# Interface changes in a minibinder against a histidine triad nucleotide-binding protein

The target is the histidine triad nucleotide-binding protein of *Nakamurella antarctica*.

Target sequence: MSVEEREFCVFCAIAAGDLPADIVSRSDDVLAFRDLAPKAPTHILLIPTEHYANAAELACARPATAAQLISMAASIAAEEGVGDGYRLIFNTGEKGGQTVFHAHLHLLAGRGMPGF

Starting binder sequence: MSDREKIKKLIEKLEEILEKYKGDPKIYRQALRAHRIVRLLYRHSYDEDGFEFYFRLAVLAIKKKYPELYEREMKKFILQ

Each variant's structure and change in binding come from computational prediction, and neither is measured.

## The hydrophobic centre and the loop beside it

The first variant changes the binder by Leu41Phe, Phe53Leu and Leu57Val, and scores far below the starting design, which remains the incumbent. Originally, Leu41 in binder helix 2 rests against target Phe8. In helix 3, Phe53 meets target Phe11 and Leu36, while Leu57 meets target Leu19 and Leu36. The variant cannot be placed reliably on the target. Since all the replacements are hydrophobic, side-chain shape probably matters somewhere in this group.

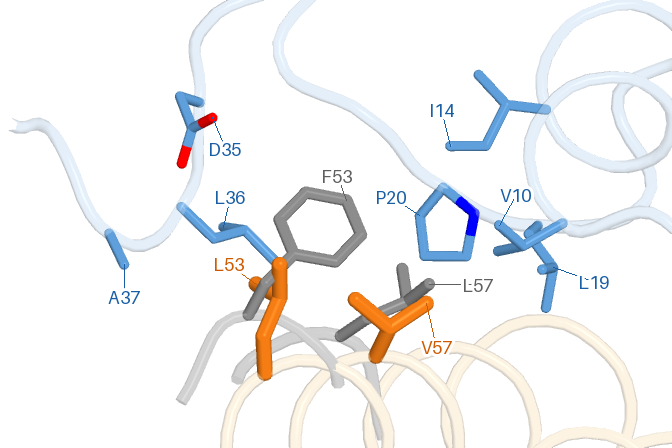
Leu57Val and Phe53Leu near target Leu19 and Leu36, with old side chains in gray, new ones in orange and target residues in blue. Only one of the repeated predictions is pictured each time, with dashes for its possible hydrogen bonds; the discussion ignores those that don't recur across predictions.

Together, His44Asn, Tyr46Arg and Arg56Lys are expected to enhance affinity, and all three are carried forward. Tyr46, in the binder loop between helices 2 and 3, has no consistent partner, whereas Arg46 reaches target Thr99 and forms a salt bridge with target Glu94. Asn44 keeps the contact with target Phe8, and Lys56 keeps the hydrogen bond to the backbone of target Leu36. Binder Asp47 loosens from target Thr99. The new charge pair is a plausible source of the gain, although it is not tested alone.

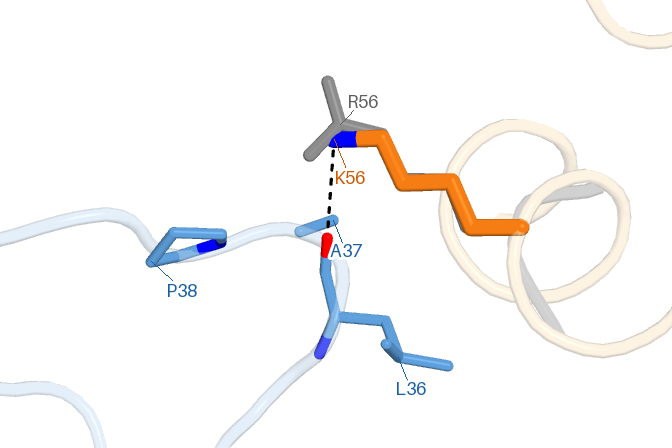
Arg56Lys beside target Leu36, Ala37 and Pro38.

A variant with Arg46His and Phe53Tyr is expected to be a much weaker binder than the new incumbent. The shorter His46 loses the salt bridge to target Glu94 and only grazes target Thr99 and Phe101. Tyr53 stays on target Leu36 but exchanges target Phe11 for Asp35, perhaps because its hydroxyl suits the nonpolar site poorly. Elsewhere, binder Leu57 leaves target Leu19, and binder Arg39 replaces Arg43 as the partner of target Glu5.

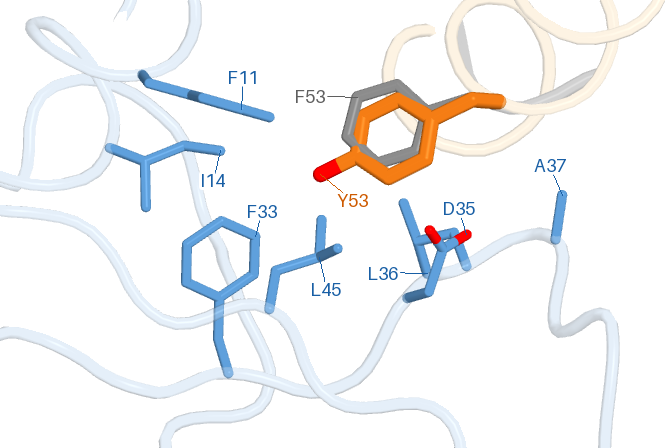
Phe53Tyr among target Phe11, Phe33, Asp35 and Leu36.

Leu41Glu with Leu57Val is expected to reduce affinity sharply. In the incumbent, Leu41 lies on target Phe8, and Leu57 spans target Leu19, Pro20 and Leu36. No dependable binding arrangement emerges for the variant. A carboxylate is costly to bury against an aromatic ring, and valine has less reach than leucine, so either change could contribute.

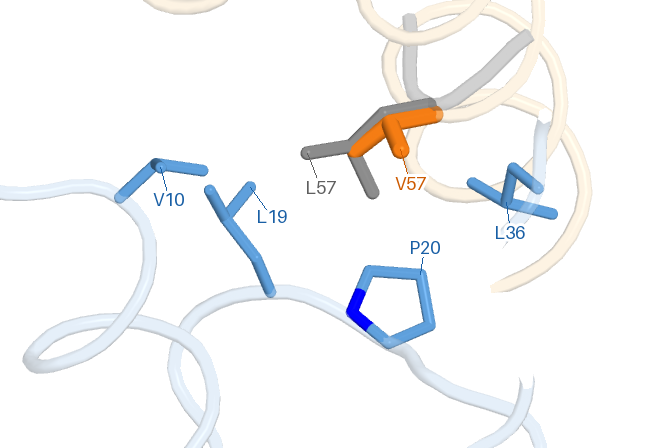
Leu57Val, overlaid on the earlier design's pose, near target Leu19, Pro20 and Leu36.

## The faces of helices 2 and 3

With Ile37Thr and Leu40Ile in helix 2, the binder scores below the incumbent. Position 37 stays peripheral: isoleucine brushes target Leu19, and threonine brushes target Met1 as well. Ile40 retains the leucine's contact with target Phe8 and adds target Val3 and Glu5, so the contacts do not explain the decline. Threonine and isoleucine each favor a helix less than the residue they replace, which may play a part.

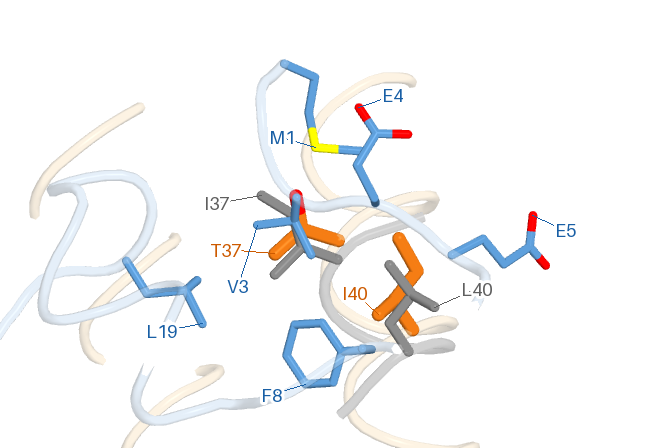
Leu40Ile and Ile37Thr with target Met1, Val3, Glu5, Phe8 and Leu19.

Combining Arg46Val, Phe53Met and Leu60Tyr gives what is expected to be a far weaker binder. The incumbent uses these positions to engage target Glu94 and Thr99, Phe11 and Leu36, and Pro20, respectively, while the variant's placement is uncertain. Valine cannot form a salt bridge, methionine replaces a flat ring with a flexible chain, and tyrosine adds bulk. Their separate effects are unresolved.

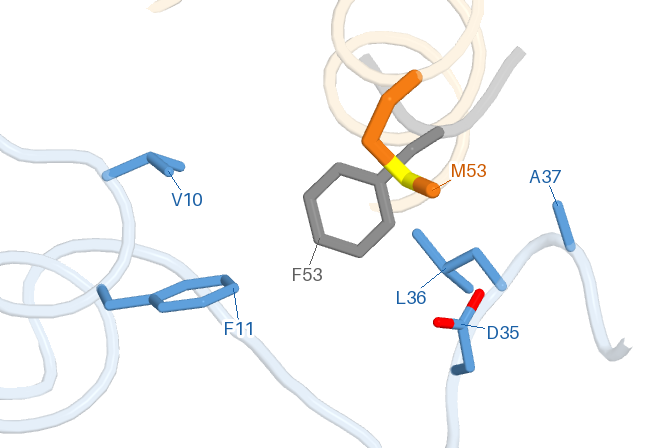
Phe53Met near target Val10, Phe11 and Leu36.

The pair Asp47Pro and Ala61Lys scores far below the incumbent. Binder Asp47 only skims target Thr99, whereas the small Ala61 in helix 3 sits against target Pro20. The variant's contacts cannot be read with confidence. A long, charged lysine may not fit where a methyl group does, and proline may distort the loop that connects the binding helices.

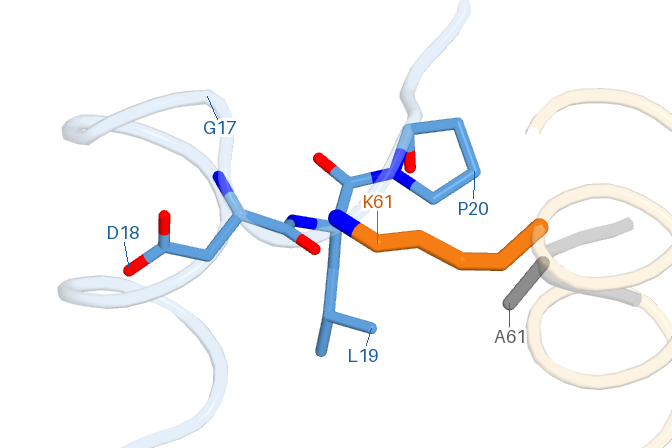
Ala61Lys, overlaid on the earlier design's pose, beside target Asp18, Leu19 and Pro20.

On its own, Leu60Ile is expected to reduce affinity. Like leucine, Ile60 touches target Pro20, and it also reaches target Leu36, but binder Lys65 loses its hydrogen bond to the backbone of target Asp18. Branching closer to the main chain may shift how helix 3 sits, at a cost that the added packing does not repay.

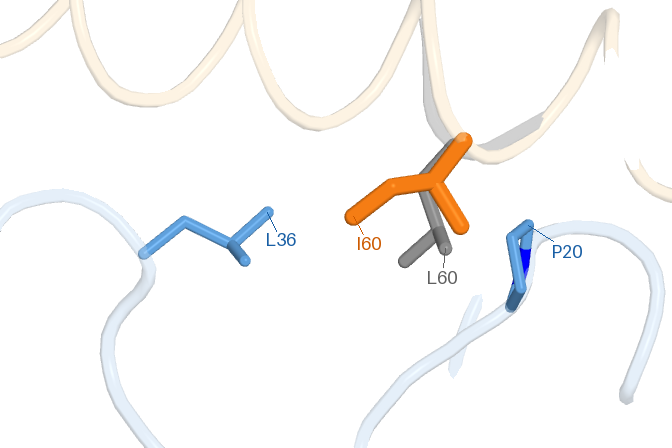
Leu60Ile with target Pro20 and Leu36.

Lys64Phe, a turn further along helix 3, scores far below the incumbent. Both side chains lie against target Pro20, so the contacts offer no clear cause. Aromatic rings often stack well on proline, but this site may prefer lysine, whose flexible stem can pack while its charged tip remains in water.

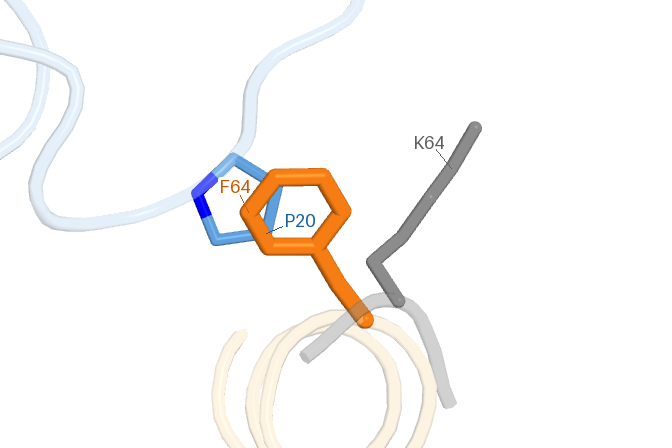
Lys64Phe next to target Pro20.

Introducing Phe53His and Ala61Asp is expected to reduce affinity greatly. The incumbent's contacts here are nonpolar, with Phe53 on target Phe11 and Leu36 and Ala61 on target Pro20. The variant has no well-defined position on the target. Histidine keeps a ring but makes it polar, and aspartate adds a charge, so both probably lose favorable hydration with little in return.

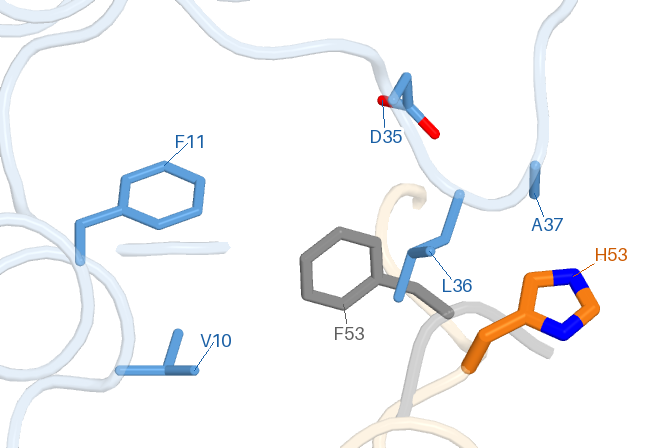
Phe53His near target Phe11, Asp35 and Leu36.

The single change Asn44Phe, in helix 2, is expected to make a much weaker binder. Asparagine and phenylalanine both contact target Phe8, which leaves the loss unexplained by contacts. The starting histidine reaches the same ring, so position 44 may be an edge site that accommodates polar side chains better than a bulky hydrophobic one.

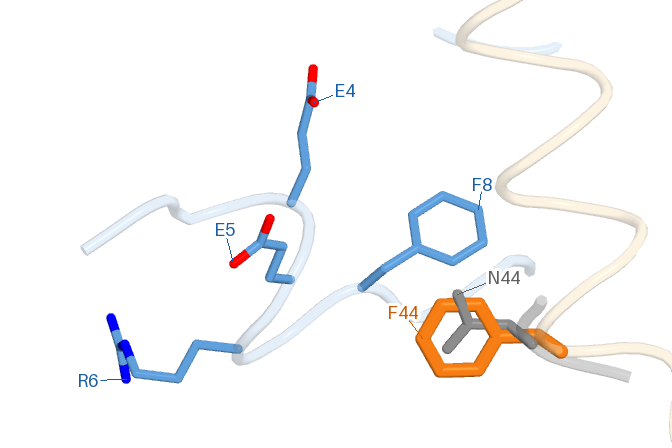
Asn44Phe beside target Glu5, Arg6 and Phe8.

A variant carrying Leu40Glu and Lys56Gly scores far below the incumbent. Before the changes, Leu40 covers target Phe8, and Lys56 both packs against target Leu36 and hydrogen bonds to its backbone. Afterward, the modelled complex is unreliable. Glutamate brings negative charge toward target Phe8 and the acidic Glu5, while glycine removes a side chain and tends to destabilize helices. Either could be responsible.

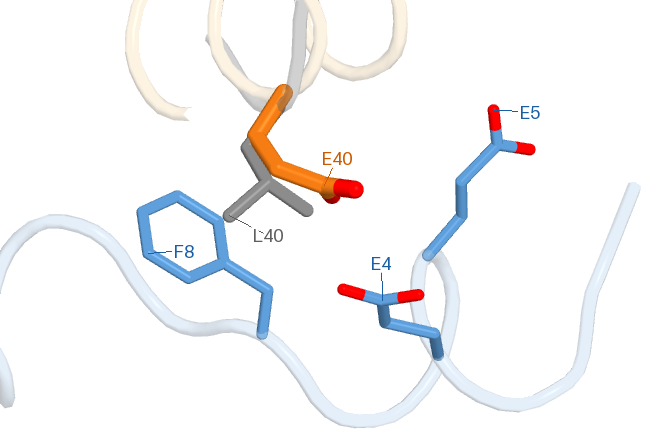
Leu40Glu, overlaid on the earlier design's pose, near target Glu4, Glu5 and Phe8.

Leu57His together with Lys64Pro is expected to reduce affinity substantially. Leu57 lies across target Leu19, Pro20 and Leu36, and Lys64 borders the same proline, but no trustworthy contacts can be assigned to their replacements. Histidine is probably a poor match for this nonpolar patch, and proline, lacking a backbone amide hydrogen, may disrupt helix 3.

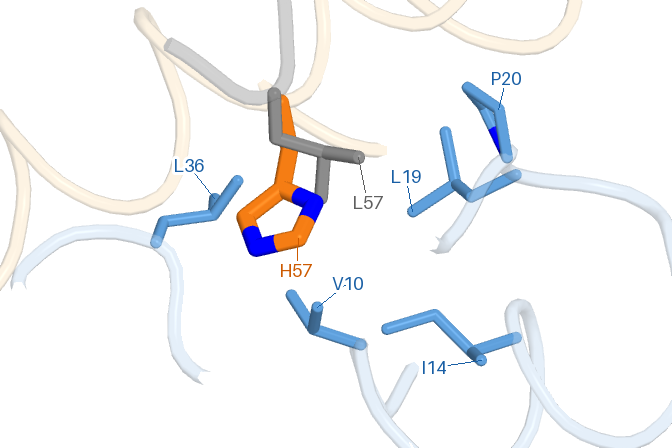
Leu57His among target Ile14, Leu19, Pro20 and Leu36.

## Helix 3 and the target surface around Leu36

Tyr54Asn is expected to give a stronger binder, and this variant becomes the incumbent. Tyr54 presses against target Val10, which the smaller Asn54 scarcely reaches. The gains appear at other binder positions: Asp49 forms a salt bridge with target Lys39, and Phe53 extends its packing to target Phe33 and Asp35. Removing the large ring may let helix 3 settle more favorably, suggesting that a residue can touch the target and still hinder its neighbors.

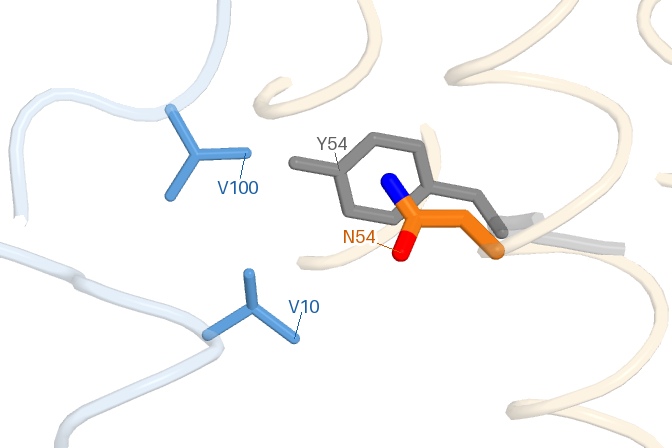
Tyr54Asn with target Val10 and Val100.

Adding Glu52Leu and Lys56Leu yields a variant that scores below this incumbent. Leu52 contacts target Ala37, as the glutamate does. Leu56 touches target Leu36 and Ala37 but cannot supply lysine's hydrogen bond to the target backbone, and binder Phe53 loses target Phe33. The backbone of this target loop seems better served by a hydrogen bond donor than by extra hydrocarbon, though neither change is isolated.

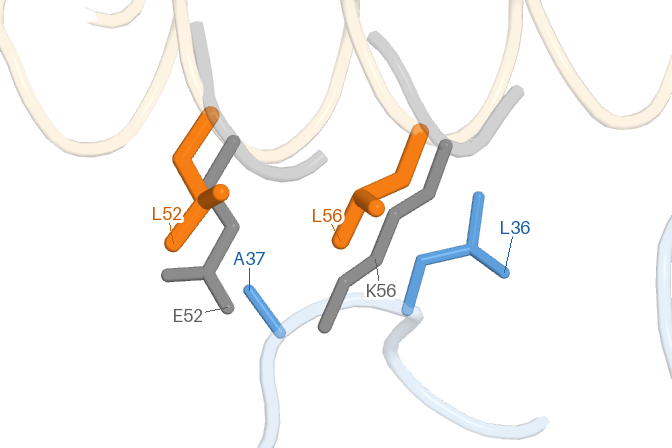
Lys56Leu and Glu52Leu beside target Leu36 and Ala37.

Asp47Asn, Leu57Phe and Lys64Arg are jointly expected to reduce affinity by a wide margin. In the incumbent, Asp47 makes only glancing contact with target Thr99, Leu57 fits among target Leu19, Pro20 and Leu36, and Lys64 flanks target Pro20. How the variant would dock is unclear. Crowding by the phenylalanine ring is a reasonable guess, but the other changes may also count.

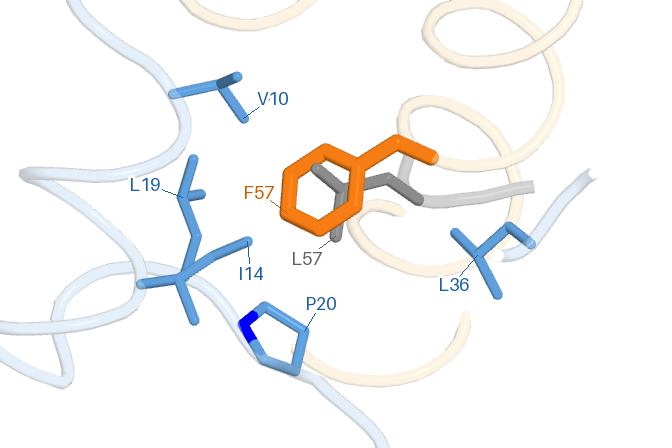
Leu57Phe among target Val10, Leu19, Pro20 and Leu36.

## Helix 2 and the target's amino terminus

The variant with Ile17Val and Arg43Leu scores above the incumbent, and both changes are kept. Position 17, in binder helix 1, has no persistent target contact with either side chain. Arg43 in helix 2 only brushes target Met1 in the preceding design, whereas Leu43 packs against target Met1 and Glu5. Leucine suits a helix and can meet the nonpolar parts of both residues. It is the likelier contributor, although an indirect effect of Val17 remains possible.

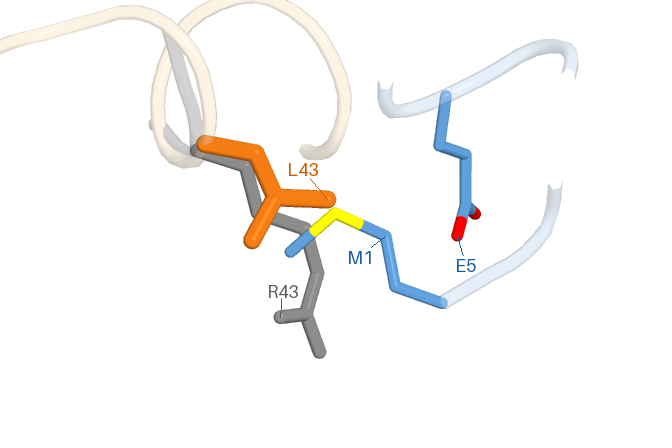
Arg43Leu next to target Met1 and Glu5.

With Leu41Phe, Asn44Asp and Leu60Ile, the design is expected to be a much weaker binder. The incumbent sets Leu41 against target Phe8 and Val10, Asn44 against target Phe8, and Leu60 against target Pro20. The variant adopts no convincing bound position. Leu60Ile is unfavorable by itself in an earlier design, and added bulk at 41 or a charge at 44 may compound that effect.

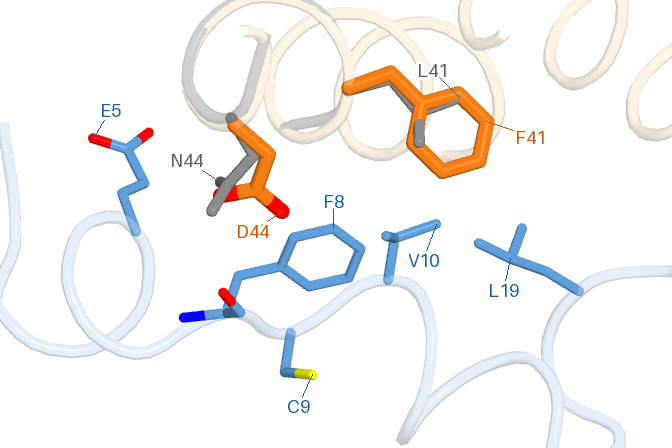
Leu41Phe and Asn44Asp, overlaid on the earlier design's pose, near target Glu5, Phe8 and Val10.

## The whole interface

The best design carries Ile17Val, Arg43Leu, His44Asn, Tyr46Arg, Tyr54Asn and Arg56Lys. It scores far above the starting design, and its interface is predicted with confidence.

Final binder sequence: MSDREKIKKLIEKLEEVLEKYKGDPKIYRQALRAHRIVRLLYLNSRDEDGFEFNFKLAVLAIKKKYPELYEREMKKFILQ

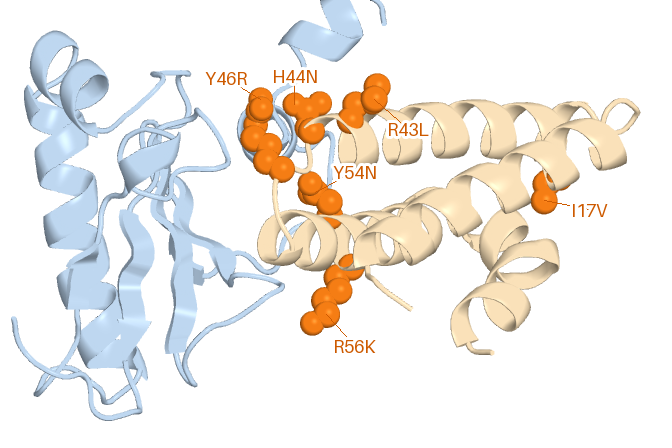
The final complex, with the target in pale blue, the binder in pale orange and side chains that differ from the start as orange spheres.

The predictions favor a closely fitted hydrophobic centre. On binder helix 3, Phe53 contacts target Phe11, Ile14, Phe33, Asp35 and Leu36, Leu57 spans target Leu19, Pro20 and Leu36, and Leu60 and the small Ala61 flank target Pro20. On helix 2, Leu40 and Leu41 meet target Phe8 alongside the neutral, polar Asn44, while Ile37 reaches target Leu19 and Leu43 covers target Met1 and Glu5.

Around this centre, they favor a small polar residue such as asparagine at binder position 54, and long hydrogen bond donors facing the target backbone: Lys56 to target Leu36, Lys65 to target Asp18 and Arg46 to target Thr99. In the final model, Arg46 lies against target Thr99 and Phe101 rather than Glu94. Salt bridges join binder Arg39 to target Glu5 and binder Asp49 to target Lys39.

The predictions disfavor charge, polarity or altered shape in the hydrophobic centre, as well as glycine or proline in helix 3, although that evidence comes mostly from combined changes. Single changes argue directly against phenylalanine at binder positions 44 and 64 and isoleucine at 60. Extra hydrophobic contact appears to be a poor trade when it costs a hydrogen bond to the target backbone.